Side-chain changes in a minibinder against a Paenibacillaceae protein

The target is the mycothiol-dependent maleylpyruvate isomerase metal-binding domain-containing protein from Paenibacillaceae.

Target sequence: MVTIAEVSQDLERFTIFISNLIPYSDDVLCTPIVGTWSIRDIISHIMGWDKNFSKTLNQVINNEEVKLEEHHDVQAFNEASVAFGRKMKLQDLLQEAISQRKQLTVKLNMVSESAFVRQFHNSAYTLETFLQEMFINHDKYHEEQIRKYLQTVR

Starting binder: SVAELFERARELLRRARDKLIEDDDEDDERAADPNFFDSLTQAFRFAASHLNEAAFRELIAYLERFLAE

In silico complex, binder last:
């Protein structure tokens, strides 16, 4: 059985990944690597979803009726996250992304184990499977995308 | 059942992610699109959030074709 502690650890591993990006130059972190998105844009994109889900976790913690936000235009949401990140100084963005993920895991650790594995919002998800698919596996995809690029850089 | 479709789609998404990461075809527009994997993930989220069997079946069929390429 997967626990809150195990999922929190997997979510927080992404902060270590971001920390390992800090020594790279601005040129490396700002070069487009997938379409128009650079590494810094990918970090901004993930941070946007972290901030969005932190609000949902407040509802879970407070035993409120949880409403999964429907984004009718996911591309528009992603582009807004990228645009927001581009206004930040690069190293401030990396630190803010780390901070937002840590805040999300603090909130997750306030959820009971029973709420964690219960049917989430009358959907096919539990909170555990939602976090696995929408965050942990999504992180892994982007981490490998970034790692593949960084192997070509010296 | 919805539960079975959910688990099948999860498995196929994992395999699709691995295929996109390992794809070395420079002309593959899907691998070059920063929103492509999110679009698959959003289709999964829609099907799961609404308990929609037809949406799951459509996604599964798409993913099976994608993986067969």
């Amino acid at each position: 059985m997967v626990t809150i502690a195990e999922v929190s650890q997997d979510l927080e591993r992404f902060t270590i990944f971001i920390s390992n990006l800090i020594p790279y130059s601005d040129d490396v972190l700002c070069t487009p690597i997938v379409g128009t998105w650079s590494i810094r844009d990918i970090i901004s994109h993930i941070m946007g979803w972290d901030k969005n889900f932190s609000k949902t976790l407040n509802q879970v913690i407070n035993n409120e009726e949880v409403k999964l936000e429907e984004h009718h235009d996911v591309q528009a949401f992603n582009e807004a996250s990228v645009a927001f990140g581009r206004k930040m100084k690069l190293q401030d963005l990396l630190q803010e992304a780390i901070s937002q993920r840590k805040q999300l895991t603090v909130k997750l650790n306030m959820v009971s184990e029973s709420a964690f594995v219960r049917q989430f919002h009358n959907s096919a998800y539990t909170l555990e499977t939602f976090l696995q698919e929408m965050f942990i596996n999504h992180d892994k995809y982007h981490e490998e995308q970034i790692r593949k690029y960084l192997q070509t850089v010296r | 059942s919805v539960a079975e479709l959910f688990e099948r789609a999860r498995e196929l998404l994992r395999r699709a992610r691995d295929k996109l990461i390992e794809d070395d075809d420079e002309d593959d527009e899907r691998a070059a699109d920063p929103n492509f994997f999110d679009s698959l993930t959003q289709a999964f989220r829609f099907a799961a959030s609404h308990l929609n069997e037809a949406a799951f079946r459509e996604l599964i069929a798409y993913l099976e074709r994608f993986l067969a390429e």

All structures and effects here come from a prediction model, and none is measured.

The first design mutates the binder with F6E, F37Y and F44V. F6 rests on the target's A124, Y125 and T129, F37 on its H138 and Y141, and F44 on its Y125 and E133. The modelled complex seems far more loosely bound, so the start remains the running best. Y37 keeps its partners, but E6 holds only A124, V44 hardly reaches Y125, and binder R10 loses its salt bridge to target E133. Removing both rings around Y125 is the likely cost.

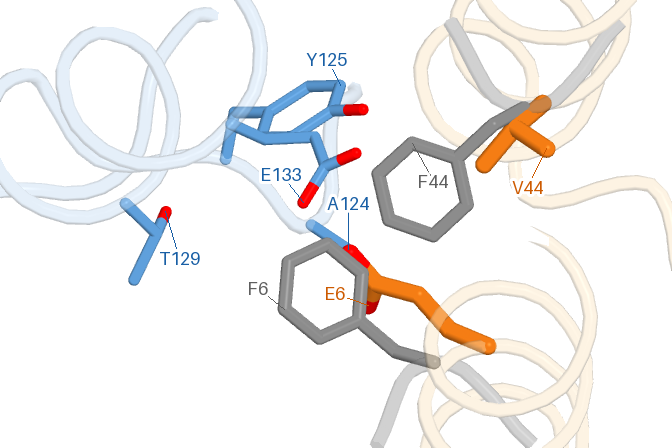
F6E and F44V near target A124, Y125, T129 and E133, with old side chains gray, new ones orange and target residues blue. Throughout, dashed lines are the polar contacts of just the one model drawn; the text follows the consensus of the predictions, so the two can differ.

Next come N35S, F44K and S49L. N35 touches target Q75 and hydrogen-bonds to N78, F44 lies on Y125 and E133, and S49 grazes the patch around L68. Predicted affinity falls sharply. S35 keeps only N78, while L49 settles on L68 and Y125. K44 leaves Y125 and pairs with E133, which binder R10 releases, so the lysine may simply displace an existing salt bridge.

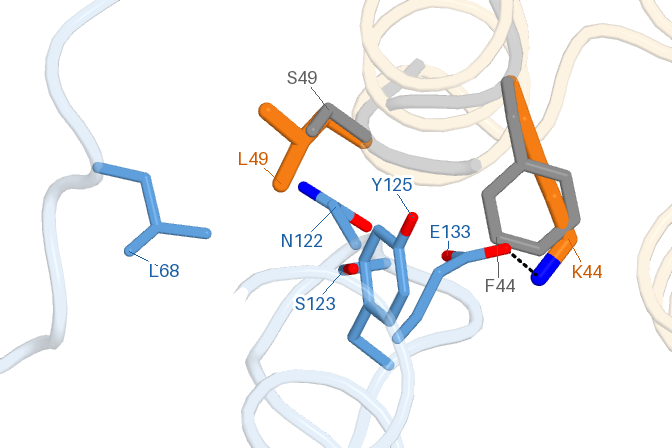
S49L and F44K beside target L68, N122, S123, Y125 and E133.

S1G and S39Q change residues with no steady target contact, while the accompanying R45H replaces an arginine that lies on target F130 and M134 and hydrogen-bonds to the E69 backbone. The model says this strengthens the interface, and the design becomes the running best. H45 retains those contacts, adds L68, and both packs against and hydrogen-bonds to Y125. A compact polar ring plausibly suits this largely hydrophobic pocket, though Q39, now brushing Q75, could contribute.

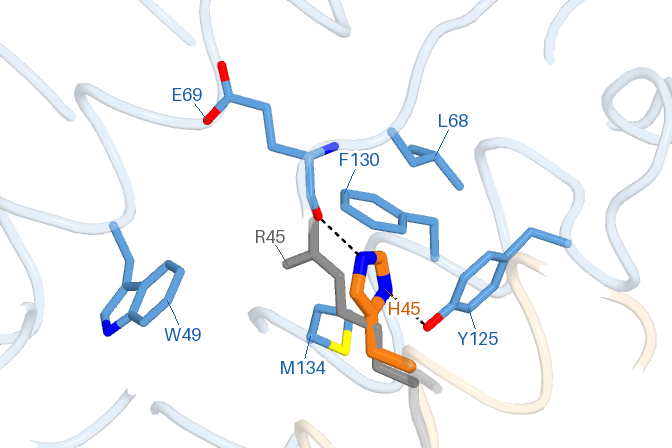
R45H among target W49, L68, E69, Y125, F130 and M134.

Now take A32S, N35R and F44L. A32 makes a backbone hydrogen bond with target G35, N35 meets Q75 and N78, and F44 covers Y125 and E133. Binding drops, per the model. The bonds to G35 and N78 disappear, and L44 misses Y125. Binder D38 also loses N78, and binder H45 loses E69, so weakened hydrogen bonding may be responsible.

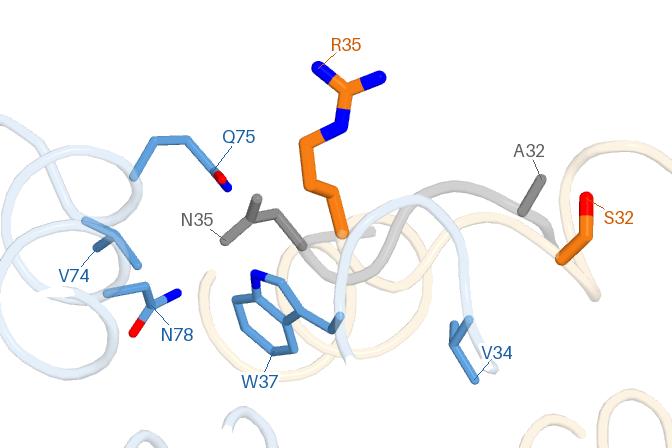
N35R and A32S with target V34, W37, V74, Q75 and N78.

Another design combines R14Y, E22W and L51Y. R14 forms a salt bridge with target E133, E22 skims K148, and L51 sits on N122, S123 and A124. The predicted complex seems about as tightly bound, and the running best stays. Y14 hydrogen-bonds to E133 and touches N137, W22 leans on K148, and Y51 gives up N122. The gains and losses may cancel.

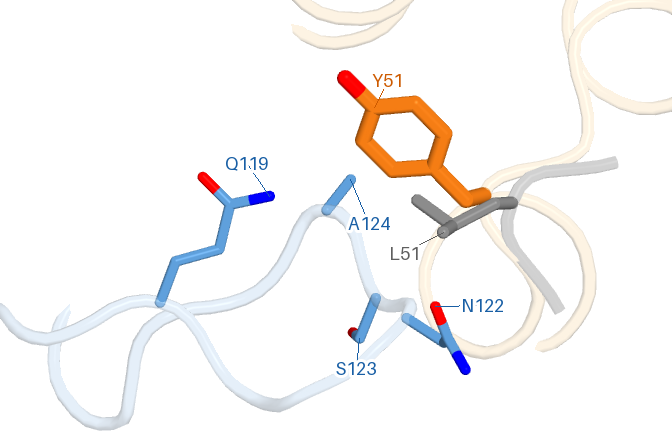
L51Y next to target Q119, N122, S123 and A124.

P34M, T41D and F46M follow. P34 nestles against target V34 and W37, T41 touches M134, and F46 only just reaches E70. Computed affinity falls a long way. The binder shifts, with M34 moving to G35, M46 grazing V74, and D41 hydrogen-bonding to the target's H45, N78 and H138. Those bonds apparently cannot make up for the lost packing on W37 and M134.

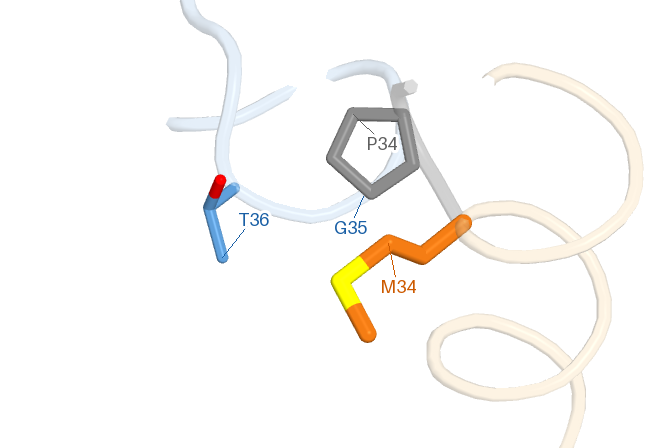
P34M near target G35 and T36, with the old binder laid onto the new pose.

With F6M, D23Y and D24E, the residues replaced are the ring on target A124, Y125 and T129, an aspartate grazing K148, and another with no steady partner. The model says interface strength is essentially unchanged, so the running best stands. M6 keeps the ring's partners, Y23 makes a backbone hydrogen bond to K148, and E24 brushes it. Position 6 seems to need hydrophobic bulk more than aromaticity.

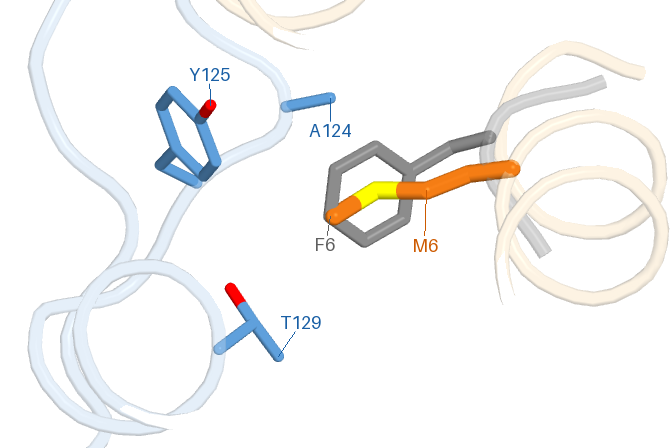
F6M against target A124, Y125 and T129.

The next set is L20M, P34T and H45E. L20 touches target Y141, P34 touches V34 and W37, and binder H45 fills the pocket between L68, Y125, F130 and M134. Binding drops steeply, per the model. No reliable pose emerges, so the new contacts are unknown. Burying a carboxylate in that pocket, near target E69, is one plausible cause.

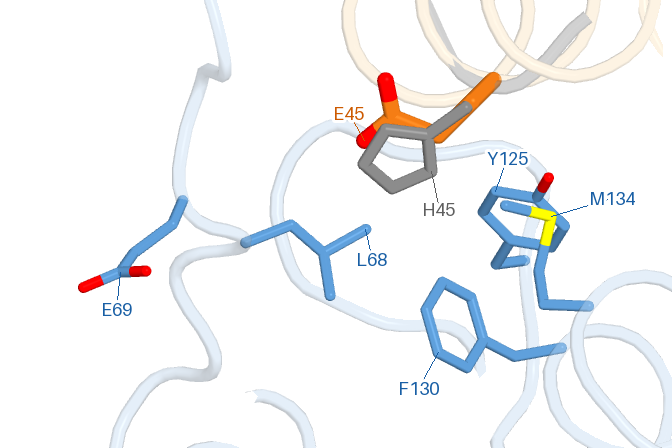
H45E with target L68, E69, Y125, F130 and M134.

Then come D24E, F44Y and H45L. D24 has no steady contact, F44 lies on target Y125 and E133, and binder H45 hydrogen-bonds to E69 and Y125 from its pocket. The modelled complex seems much more loosely bound. E24 gains a salt bridge to K148 and Y44 keeps its partners. L45 preserves the packing but cannot make the side-chain hydrogen bonds, which suggests that hydrophobicity alone is insufficient here. The new hydroxyl on Y44 might also hurt.

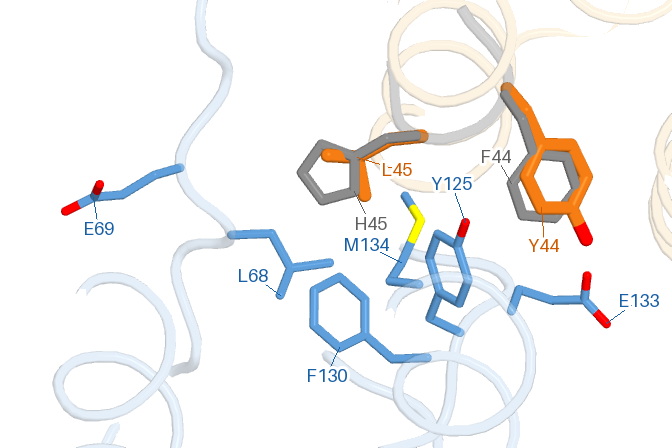
H45L and F44Y among target L68, E69, Y125, F130, E133 and M134.

Consider R10H, F37M and A48W. R10 touches target T129 and pairs with E133, F37 lies on H138 and Y141, and A48 sits against Y125 with backbone hydrogen bonds to S123 and A124. Predicted affinity falls heavily. H10 makes only a hydrogen bond to E133, M37 loses H138, and W48 loses the backbone bonds. Binder F6 also comes off its patch, perhaps crowded out by the tryptophan.

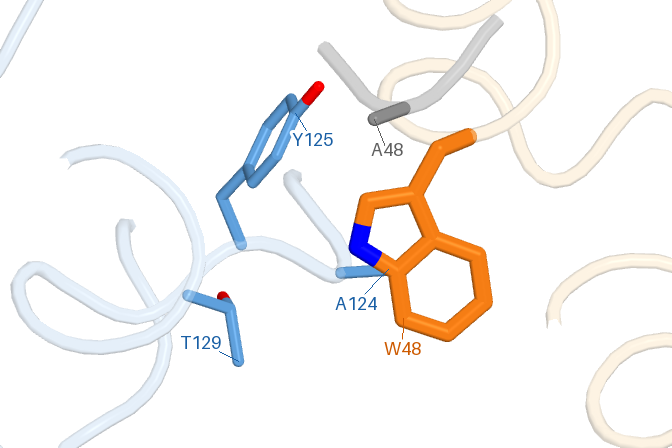
A48W beside target A124, Y125 and T129.

A32T, A48N and S49M alter the alanine bonded to target G35, the alanine bonded to S123 and A124, and the serine skimming L68 and Y125. The model says this greatly weakens the interface. T32 keeps its bond, N48 loses S123, and M49 reaches L68, E69 and E70, while binder H50 stops packing against E70. The contact changes are modest for such a drop, but the end of the second helix may lack room for larger residues.

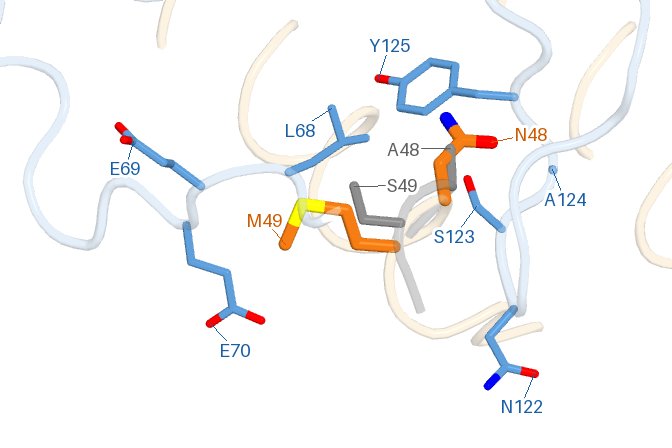
A48N and S49M with target L68, E69, E70 and N122 through Y125.

Next are R17A, I21V and F37Y. All three original residues touch target Y141. R17 also hydrogen-bonds to N137 and lies near K140, I21 meets E144 and K148, and F37 meets H138. Binding rises, per the model, making this the running best. A17 stays on Y141, V21 adds Q145, Y37 keeps its partners, and binder N35 gains a hydrogen bond to target E79. Relieving repulsion from K140 may help, though no mutation is isolated. F37Y is evidently tolerated here, pointing back to positions 6 and 44 in the first design.

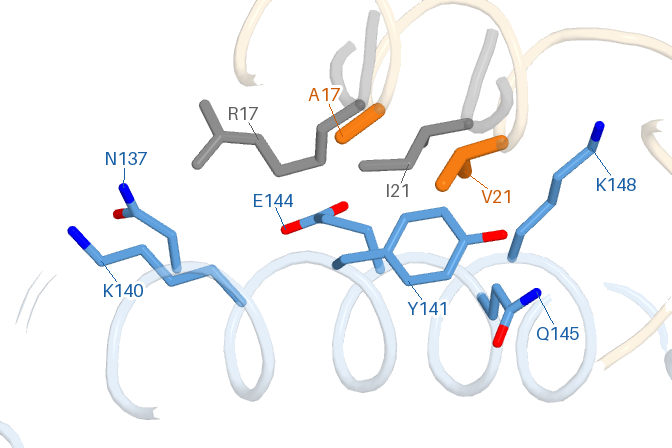
I21V and R17A near target N137, K140, Y141, E144, Q145 and K148.

In E7Q, D33N and F66L, only D33 starts with any steady contact, a faint one with target V34. The predicted complex seems just as tightly bound, and nothing is carried forward. Binder L20 slips off target Y141, but the mutated positions remain peripheral, which probably explains the tie.

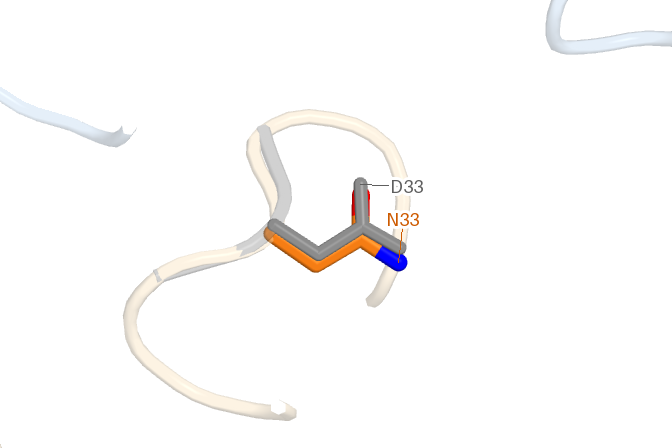
D33N, with no target residue close enough to draw.

A3Q, A32R and L51A come together. A3 has no steady partner, A32 bonds to the target's G35 backbone, and L51 covers N122, S123 and A124. Computed affinity holds steady, as does the running best. Q3 hydrogen-bonds to the A124 backbone, R32 preserves the G35 bond, and A51 keeps only S123. The leucine's bulk appears dispensable.

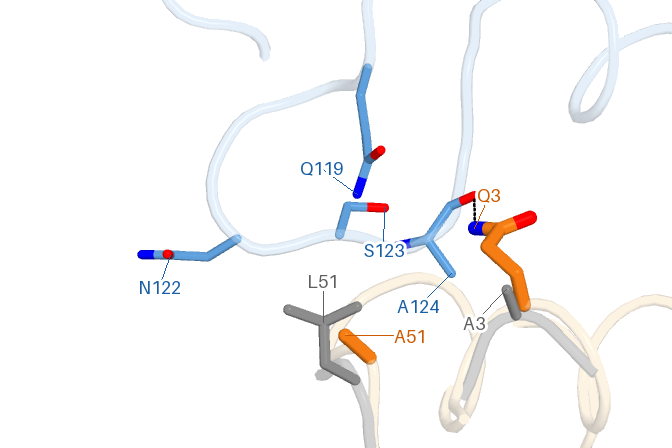
L51A and A3Q by target Q119, N122, S123 and A124.

A17V and L20F enlarge residues resting on target Y141, and D33N joins them at the fringe of V34. The model says this weakens the interface. V17 and F20 still touch Y141, and binder D38 gains a bond to target W49, but binder N35 and A48 lose their bonds to E79 and S123. Since D33N appeared in a neutral design, extra bulk at Y141 is the likelier cause.

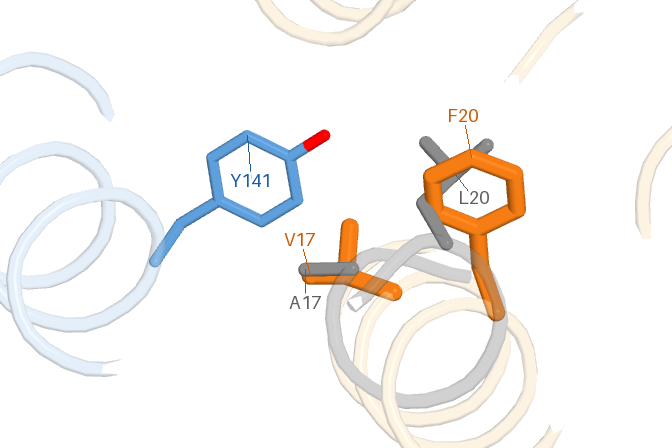
L20F and A17V against target Y141.

A32R and L51A return alongside F44L, replacing residues that contact target G35, N122 through A124, and Y125 and E133, respectively. Binding holds steady, per the model, so the running best is retained. R32 and A51 behave as before, L44 touches only E133, and binder F56 picks up target A124. Leucine is tolerated here, so the earlier drop with F44L may owe more to A32S or N35R.

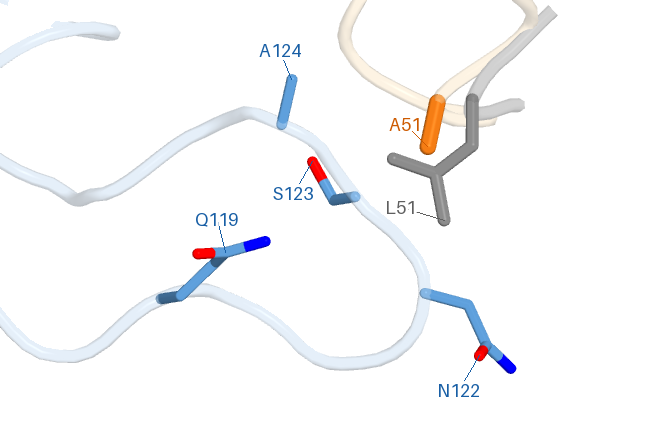
L51A beside target Q119, N122, S123 and A124.

The best design overall carries S1G, R17A, I21V, F37Y, S39Q and R45H. It is predicted to bind far better than the start, with a confidently modelled interface.

Final binder: GVAELFERARELLRRAADKLVEDDDEDDERAADPNFYDQLTQAFHFAASHLNEAAFRELIAYLERFLAE

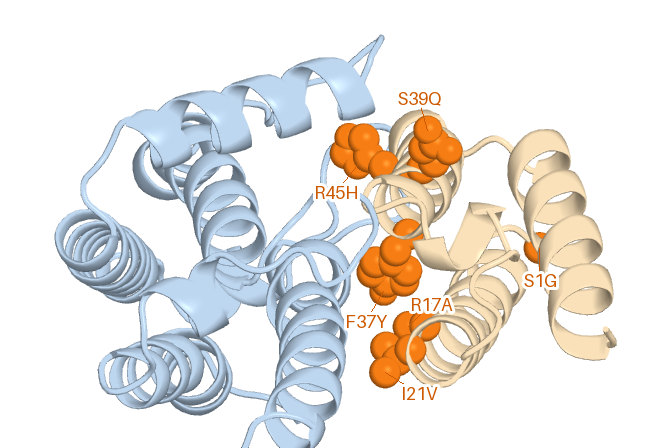
The final complex, with the target pale blue, the binder pale orange and side chains that differ from the start as orange spheres.

The predictions favor a binder that surrounds target Y125 with a sizeable hydrophobic residue at 6 (F or M), F or possibly L at 44, and histidine at 45, where it can both pack and hydrogen-bond. Around target Y141, they favor an aromatic ring at 37 and modest side chains: A17, L20 and V21. The best design also keeps binder R10 paired with target E133, N35 and D38 bonded to N78, P34 on W37, and T41 on M134. Positions 32 and 51 are more forgiving, provided 32 keeps its backbone bond to target G35.

Since the mutations come in groups, the warnings are inferences. The predictions disfavor charge at binder positions 6, 41 and 44, glutamate or leucine at 45, and added bulk at 48 and 49 or against target Y141.